Reshaping a minibinder against ribosomal protein uS8

A tyrosine on a strand of the target, flanked by a glutamine on one side and a pair of glycines nearby, gave this site its character. The target was small ribosomal subunit protein uS8 from an unclassified member of the Parcubacteria group, and the binder was a helical protein of 64 residues. Every structure and every effect on binding described here came from computation, with nothing measured.

Target: MLNALLTKIKNGQAVKKETVKEPYSKMNMAVLEILKKYNYIESVSTKSNSQKTIEVKLKYKNNKGVIHGVNNLSLPSRQLYVGYRDIRLVKQGFGLLVLSTPKGIMDGKSARKSKLGGQLLFEIW

Starting binder: QIKLEFAKLSEDNKDIFENFVEMMEFAKDKKEAKKFFKKEAEDFKKDPERKDLGELMLVYLKQQ

Co-folded model of the target and the binder:
């Protein structure tokens, strides 16, 4: 689910799609709200039918996608954890770490401020 | 026992504890998750606002 979402966003950006669609999940929605907060996507909305669908409007600047890279840290067979003290900057502060914490899905800066570690999900820049 | 101590937690600490339990229940590698959350709980005990949370997490983890 999360890997499929990130792949759709990256691939959609590469071919300059306006939007991409993904089935709804609480995790995907929480991740997308963080990406919206940090201006990696333009908007996120849901459409309700027999199955909820998330519609993601991709963001571009000067005809270029705003996402330069994504590093998936969520492995199928191994969940990686980080303590809040060990959270480091992504791309010298110009990127974003996203992780799952006991207070929900959080970016690395918010998790460090809250003194909460958790399961690494991905980095984006 | 855990229920009694859970009721004494602040609302923030109740939320954290419930989510911690969910993360442990859905962990694919429970040994690695337990190792991580033991370290988290010990660190929480150093924070006066989270000491009771950390202590209860350790009680939960011993039962796992």
């Amino acid at each position: 689910m999360l890997n499929a979402l990130l792949t759709k966003i990256k691939n959609g950006q590469a071919v300059k799609k306006e939007t991409v669609k993904e089935p709804y999940s609480k995790m995907n929605m929480a991740v997308l709200e963080i990406l919206k907060k940090y201006n990696y996507i333009e908007s996120v909305s849901t459409k309700s039918n027999s199955q909820k669908t998330i519609e993601v409007k991709l963001k571009y600047k000067n005809n270029k996608g705003v996402i330069h890279g994504v590093n998936n840290l969520s492995l199928p067979s191994r969940q990686l954890y980080v303590g809040y003290r060990d959270i480091r900057l992504v791309k010298q502060g110009f990127g974003l770490l996203v992780l799952s914490t006991p207070k929900g899905i959080m970016d690395g800066k918010s998790a460090r401020k809250s003194k909460l570690g958790g399961q690494l999900l991905f980095e984006i820049w | 026992q855990i229920k009694l101590e859970f009721a004494k937690l602040s609302e923030d600490n109740k939320d954290i504890f419930e989510n911690f339990v969910e993360m442990m229940e859905f962990a694919k590698d429970k040994k690695e998750a337990k190792k991580f959350f033991k370290k988290e709980a010990e660190d929480f005990k150093k924070d006066p606002e989270r000491k009771d949370l950390g202590e209860l997490m350790l009680v939960y983890l011993k039962q796992q």

That tyrosine was Y81, and the binder's third helix lay across it and the neighboring loop around G117. The binder's second helix ran past target P102 and K103, while the loop between these helices met P76 and Q79. Each round altered the best design so far, called the reference, and was judged against it.

Round 1 combined F44I and R50L. The binder's F44, in the third helix, had rested on target L116, and R50, in the following loop, had touched L116 and hydrogen-bonded to the backbone of S114 and K115. Predicted affinity decreased, and the starting design remained the reference. I44 only grazed K115 and L116, and L50 found no lasting partner. Binder F20 picked up target P102, but this apparently did not make up for the loosened hold on the L116 loop.

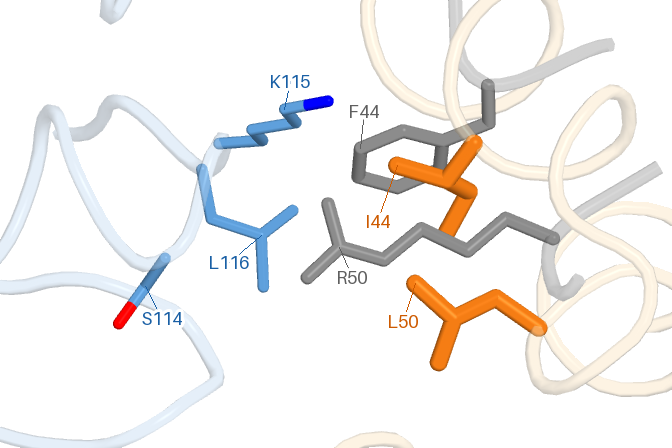
F44I and R50L beside target S114, K115 and L116, with old side chains gray, new ones orange and target residues blue. Only one of the repeated predictions is pictured each time, with dashes for its possible hydrogen bonds; the text follows the consensus of the predictions, so the two can differ.

Round 2 made the single swap K28T. This loop lysine had hydrogen-bonded to the backbone of target P76, and it lay against Q79 while bonding to it through its own backbone. The result was a decrease in predicted affinity, so the lysine stayed. Threonine preserved the hydrogen bonds but lost the packing on Q79, suggesting that the lysine's long hydrocarbon stem mattered.

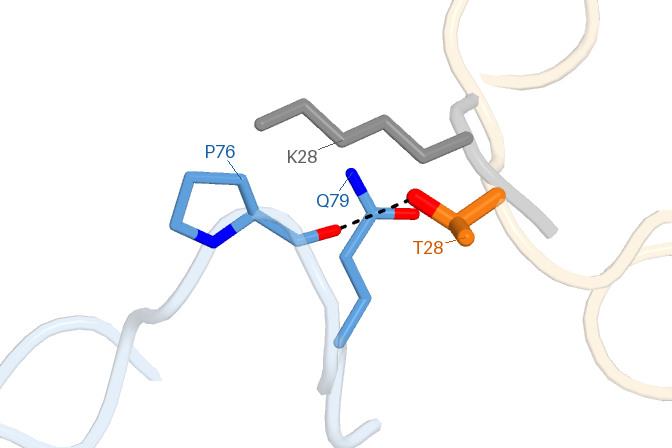
K28T with target P76 and Q79.

Round 3 paired D12Q with F36V. D12, in the second helix, had only brushed target K103, whereas F36, in the third, had nestled against Y81, V82, G117 and G118. Predicted affinity decreased sharply, and the pair was dropped. The variant could not be placed on the target with confidence. Glycines leave backbone exposed for a flat ring to cover, which valine could hardly do, so F36V was the likelier cause, though it was not tested alone.

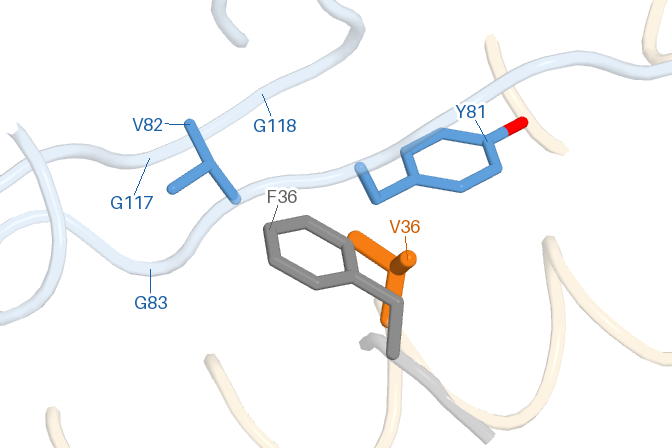
F36V laid onto the earlier pose, near target Y81, V82, G117 and G118.

In round 4 the swaps were F26L and E40R. F26, at the end of the second helix, had just reached target Q79, and E40, in the third, had hydrogen-bonded to the backbone of G117. A large decrease in predicted affinity left the reference unchanged. No reliable pose emerged. A long, positive arginine may have fitted poorly near target K115, but the leucine could also have contributed.

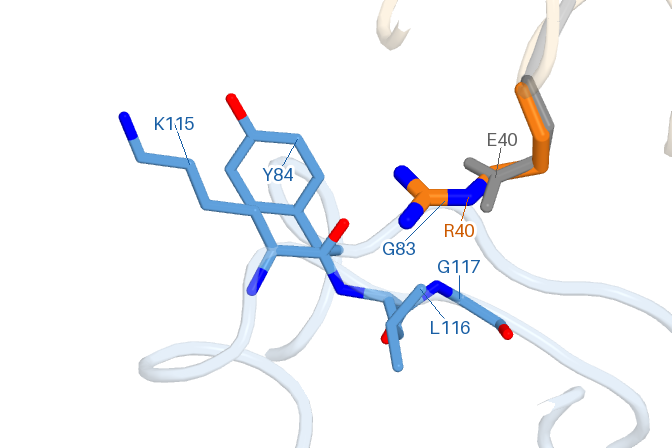
E40R overlaid on the earlier pose, with target Y84, K115, L116 and G117.

Round 5 brought I16M and E40Q. I16, in the second helix, had leaned on target K103, and E40 still held the backbone of G117. Predicted affinity increased, and this design became the reference. M16 reached P102 as well as K103, and Q40 kept the bond to G117, while binder E32 slipped off Y81. The flexible methionine may have covered the loop better, and a neutral amide may have been easier to bury than a carboxylate. Their shares could not be separated.

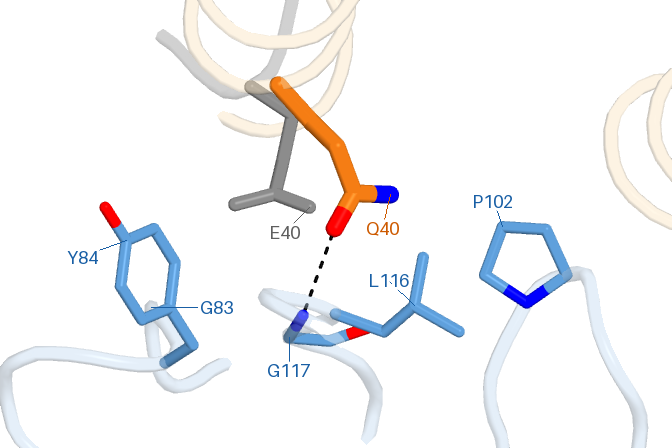
E40Q near target G83, Y84, P102, L116 and G117.

Round 6 tried D15W and D29Q. Both aspartates had been marginal, with D15 in the second helix skimming target P102 and D29 in the loop skimming Q79. Predicted affinity decreased, and neither swap was kept. Yet W15 settled on K103, and Q29 lay against R78 and bonded to the backbone of Q79, so the contacts did not explain the loss. Removing negative charge near a basic surface may have cost more than was gained.

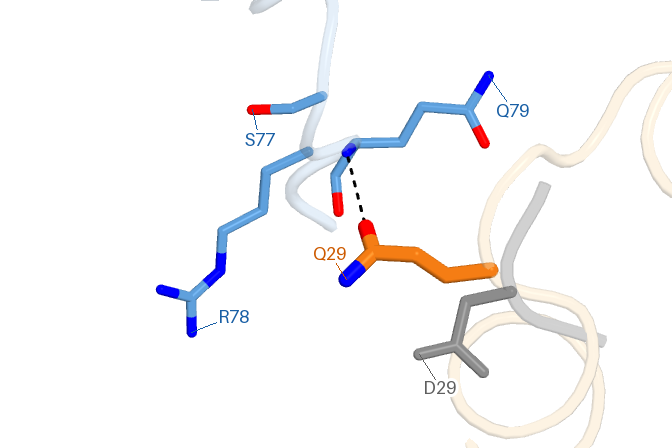
D29Q beside target S77, R78 and Q79.

Round 7 changed two third-helix residues, with A33Y and F36I. A33 had sat against target Y81, and F36 had spanned Y81, V82, G117 and G118. The pair decreased predicted affinity steeply and was discarded. The model gave no trustworthy arrangement. Plausibly, tyrosine was too big for the alanine's space, isoleucine could not replace a flat ring, or both.

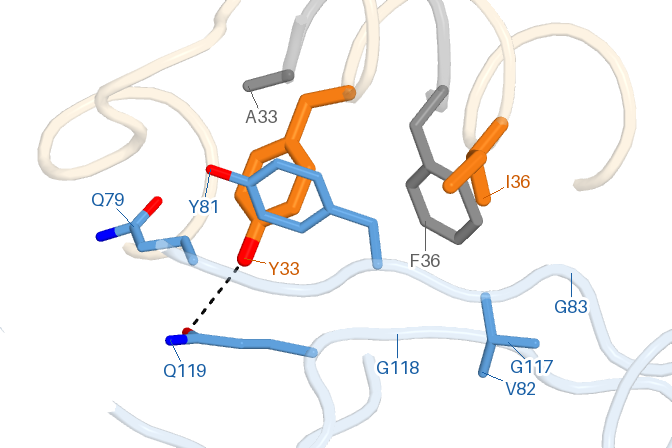
A33Y and F36I with target Q79, Y81, V82, G117 and G118.

Round 8 introduced K62P near the end of the binder's fourth helix, where the lysine had made no persistent contact with the target. Predicted affinity increased, and the proline joined M16 and Q40 in the reference. P62 also stayed clear of the target, leaving the gain without a direct explanation. An effect on the helix end or on overall charge was conceivable.

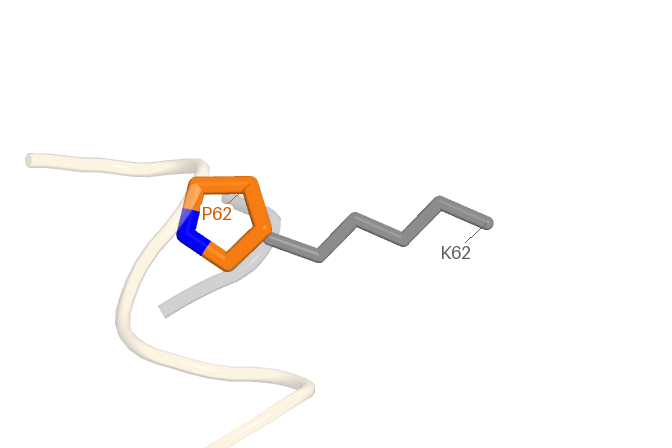
K62P, with no target residue close enough to be drawn.

Round 9 combined N13Q and F26A in the second helix. N13 had no regular partner on the target, and F26 had lightly touched Q79. There was a large decrease in predicted affinity, and the reference stood. The binder adopted a different pose, with A26 grazing target K17 and Q13 still making no lasting contact. Such peripheral residues did not readily account for the move, although a change within the binder's own fold might have.

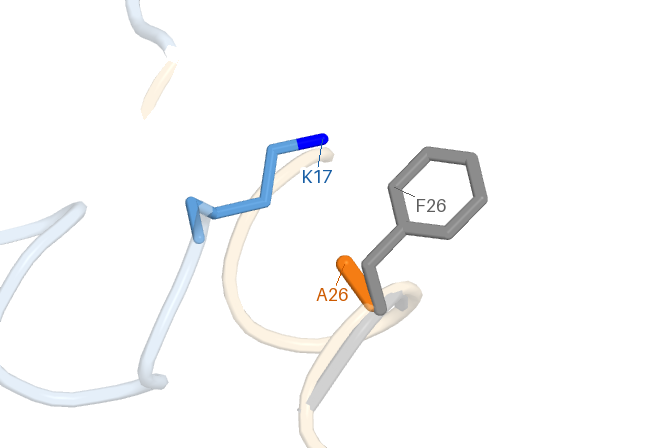
F26A near target K17, with the old binder laid onto the new pose.

Round 10 tested D43Y alone. This third-helix aspartate had formed a salt bridge with target R85. Predicted affinity decreased greatly, so the aspartate was retained. The variant had no dependable pose. Tyrosine removed the negative charge and added bulk, and the simplest reading was that R85 needed its acidic partner.

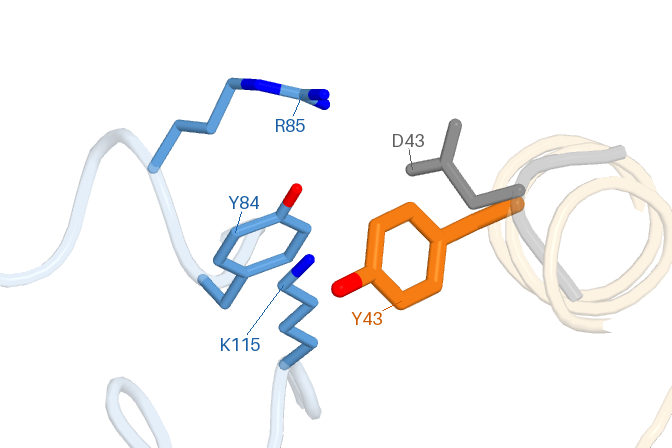
D43Y placed on the earlier pose, with target Y84, R85 and K115.

Round 11 paired K28L with F36Y. K28 had both packed against and hydrogen-bonded to target P76 and Q79, while F36 occupied its patch between Y81 and the glycines. Here predicted affinity decreased heavily, and both swaps were rejected. No convincing complex was obtained. Leucine's side chain could not bond to P76, and tyrosine's hydroxyl may have crowded a snug site, so either could have been responsible.

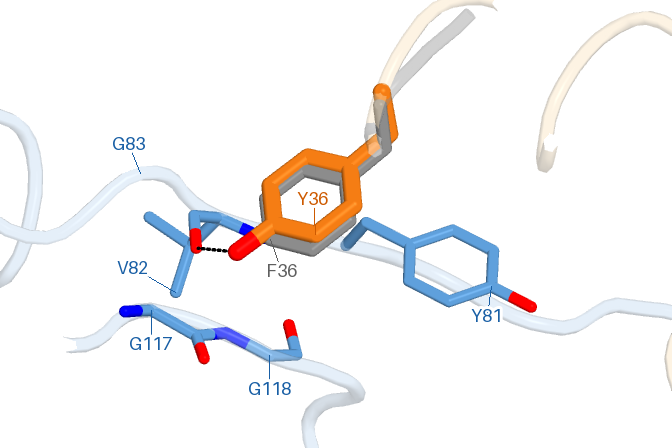
F36Y among target Y81, V82, G83, G117 and G118.

The swaps in round 12 were A27R and F44L. A27, in the binder's loop, had glanced off target Q79 and Y81, and F44 had rested on L116. They produced a large decrease in predicted affinity and went no further. The binder's position became uncertain. Arginine may have lacked room beside Y81, or leucine, like isoleucine earlier, may have covered L116 less well than phenylalanine.

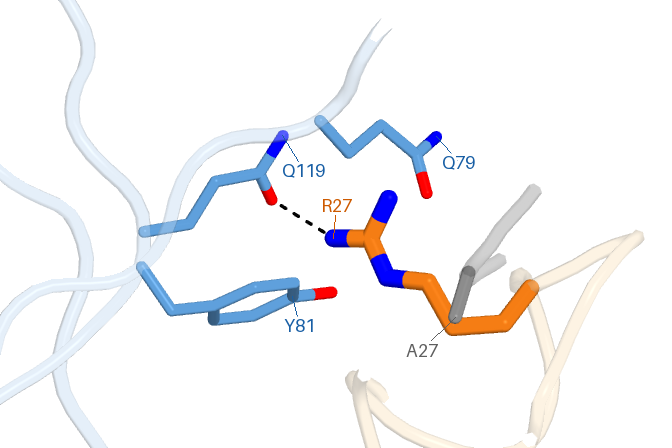
A27R near target Q79, Y81 and Q119.

Round 13 made Q40N and R50T. Q40 had bonded to the backbone of target G117. R50 had bonded to that of S114 and touched L116, while sitting near the like charge of K103. Predicted affinity decreased by a wide margin, leaving the reference as it was. No pose could be trusted. Both side chains were shorter than those they replaced and perhaps could no longer reach the target.

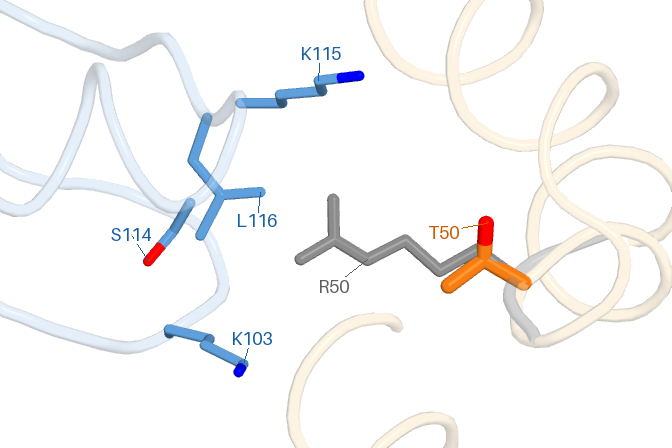
R50T superimposed on the earlier pose, with target K103, S114, K115 and L116.

Round 14 combined F26N with E32P. F26 had only a faint contact with target Q79, and E32, early in the third helix, no longer had a steady one with anything on the target. Predicted affinity increased, and both swaps entered the reference. N26 hydrogen-bonded to Q79 through its own backbone, and P32 brushed Y81. Asparagine often suits the end of a helix and proline the start, so together they may have settled the connecting loop. Neither could be credited alone.

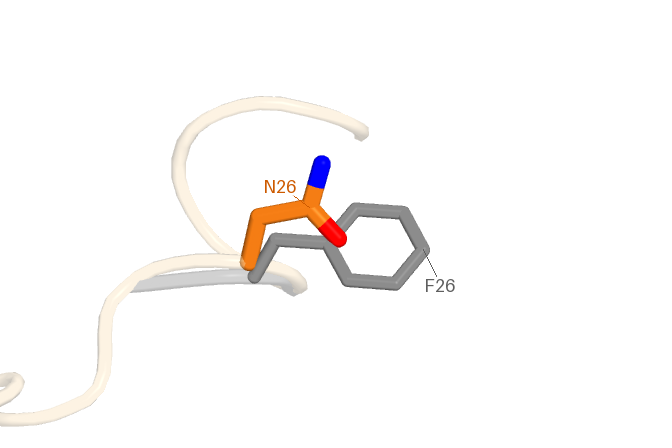
F26N, with no target residue near enough to appear.

Round 15 tried R50Y by itself. The arginine had been bonded to the backbone of target S114, still close to the positive K103. Predicted affinity was essentially unchanged, and the reference kept R50. Y50 hydrogen-bonded to K103 instead, and binder Q40 gained a bond to the backbone of K115. These gains and the relief of charge repulsion seemed to balance the loss at S114.

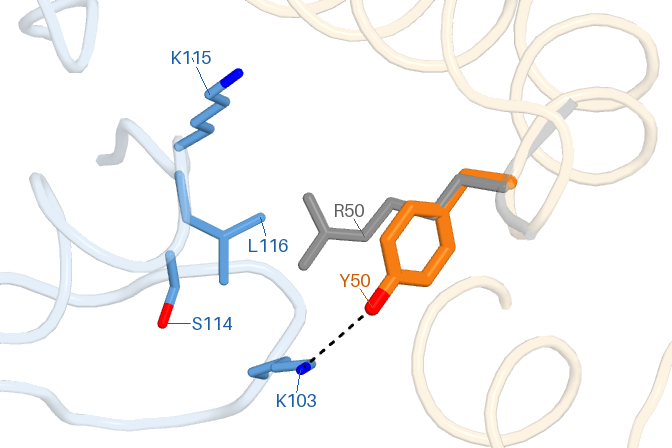
R50Y with target K103, S114, K115 and L116.

Round 16 brought N19R and F44W. N19, in the second helix, had lain against target P102 and bonded to its backbone, and F44 had covered L116. Predicted affinity decreased, so the pair was set aside. R19 stretched along P102, K103 and G104, and W44 touched P102 and L116, but the hydrogen bond to P102 disappeared, as did binder R50's to S114. Broader contact apparently did not repay those losses and an added positive charge beside K103.

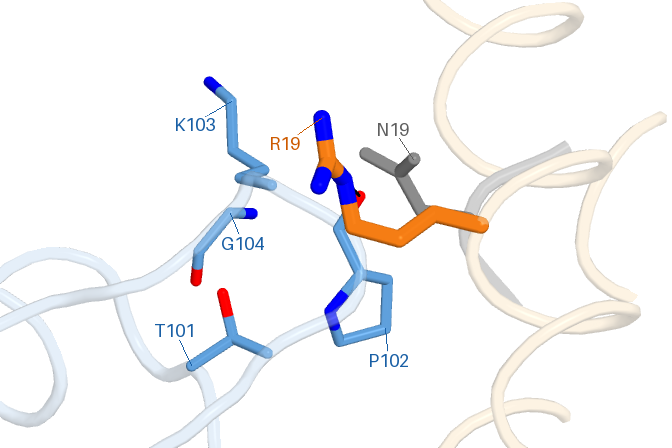
N19R alongside target T101, P102, K103 and G104.

Round 17 paired D15T with R50Y. D15 had skimmed target P102, and R50 had held the backbone of S114 near K103. Predicted affinity stayed about level, and the reference was not replaced. T15 made no lasting contact, and Y50 again bonded to K103. Binder Q40 gained the K115 backbone and L116, while binder M23 lost P102. Since R50Y alone had been neutral too, D15T appeared to matter little.

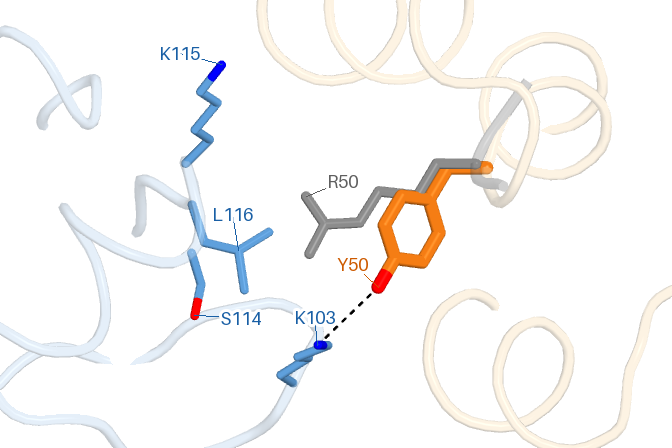
R50Y, here accompanied by D15T, near target K103, S114, K115 and L116.

The best design was therefore the one from round 14, carrying I16M, F26N, E32P, E40Q and K62P. Its predicted affinity was far higher than that of the starting binder, and its interface was modelled with confidence.

Final binder: QIKLEFAKLSEDNKDMFENFVEMMENAKDKKPAKKFFKKQAEDFKKDPERKDLGELMLVYLPQQ

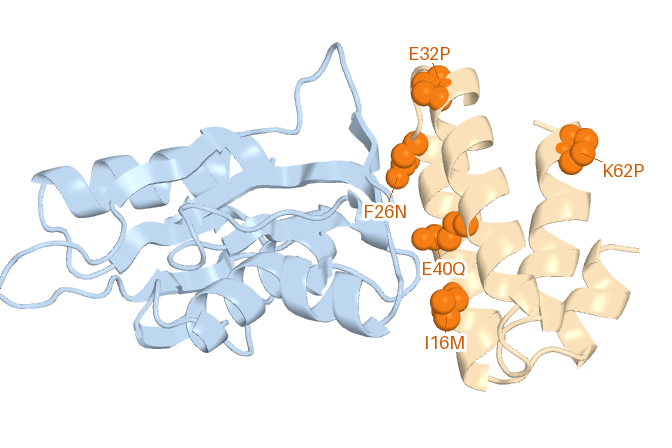
The final complex, with the target pale blue, the binder pale orange and side chains that differ from the start shown as orange spheres.

For this target, the predictions favored a third helix with phenylalanine at 36 over target Y81 and the glycines, a small residue at 33, and phenylalanine at 44 on L116. Every replacement at those binder positions accompanied a decrease in predicted affinity, though always alongside a second swap. The clearest single requirement was D43 opposite target R85. Position 40 did best with glutamine reaching the G117 backbone, and position 50 accepted arginine or tyrosine, both long and able to hydrogen-bond.

Elsewhere on the binder, the predictions favored M16 and M23 against the target's P102 loop, N19 bonding to its backbone, and a long lysine at 28 along P76 and Q79. They also favored N26 with P32 around the loop and, for unclear reasons, P62. They argued against shortening side chains that reached the target, adding arginines near this already basic surface, and introducing bulk merely to make more contact.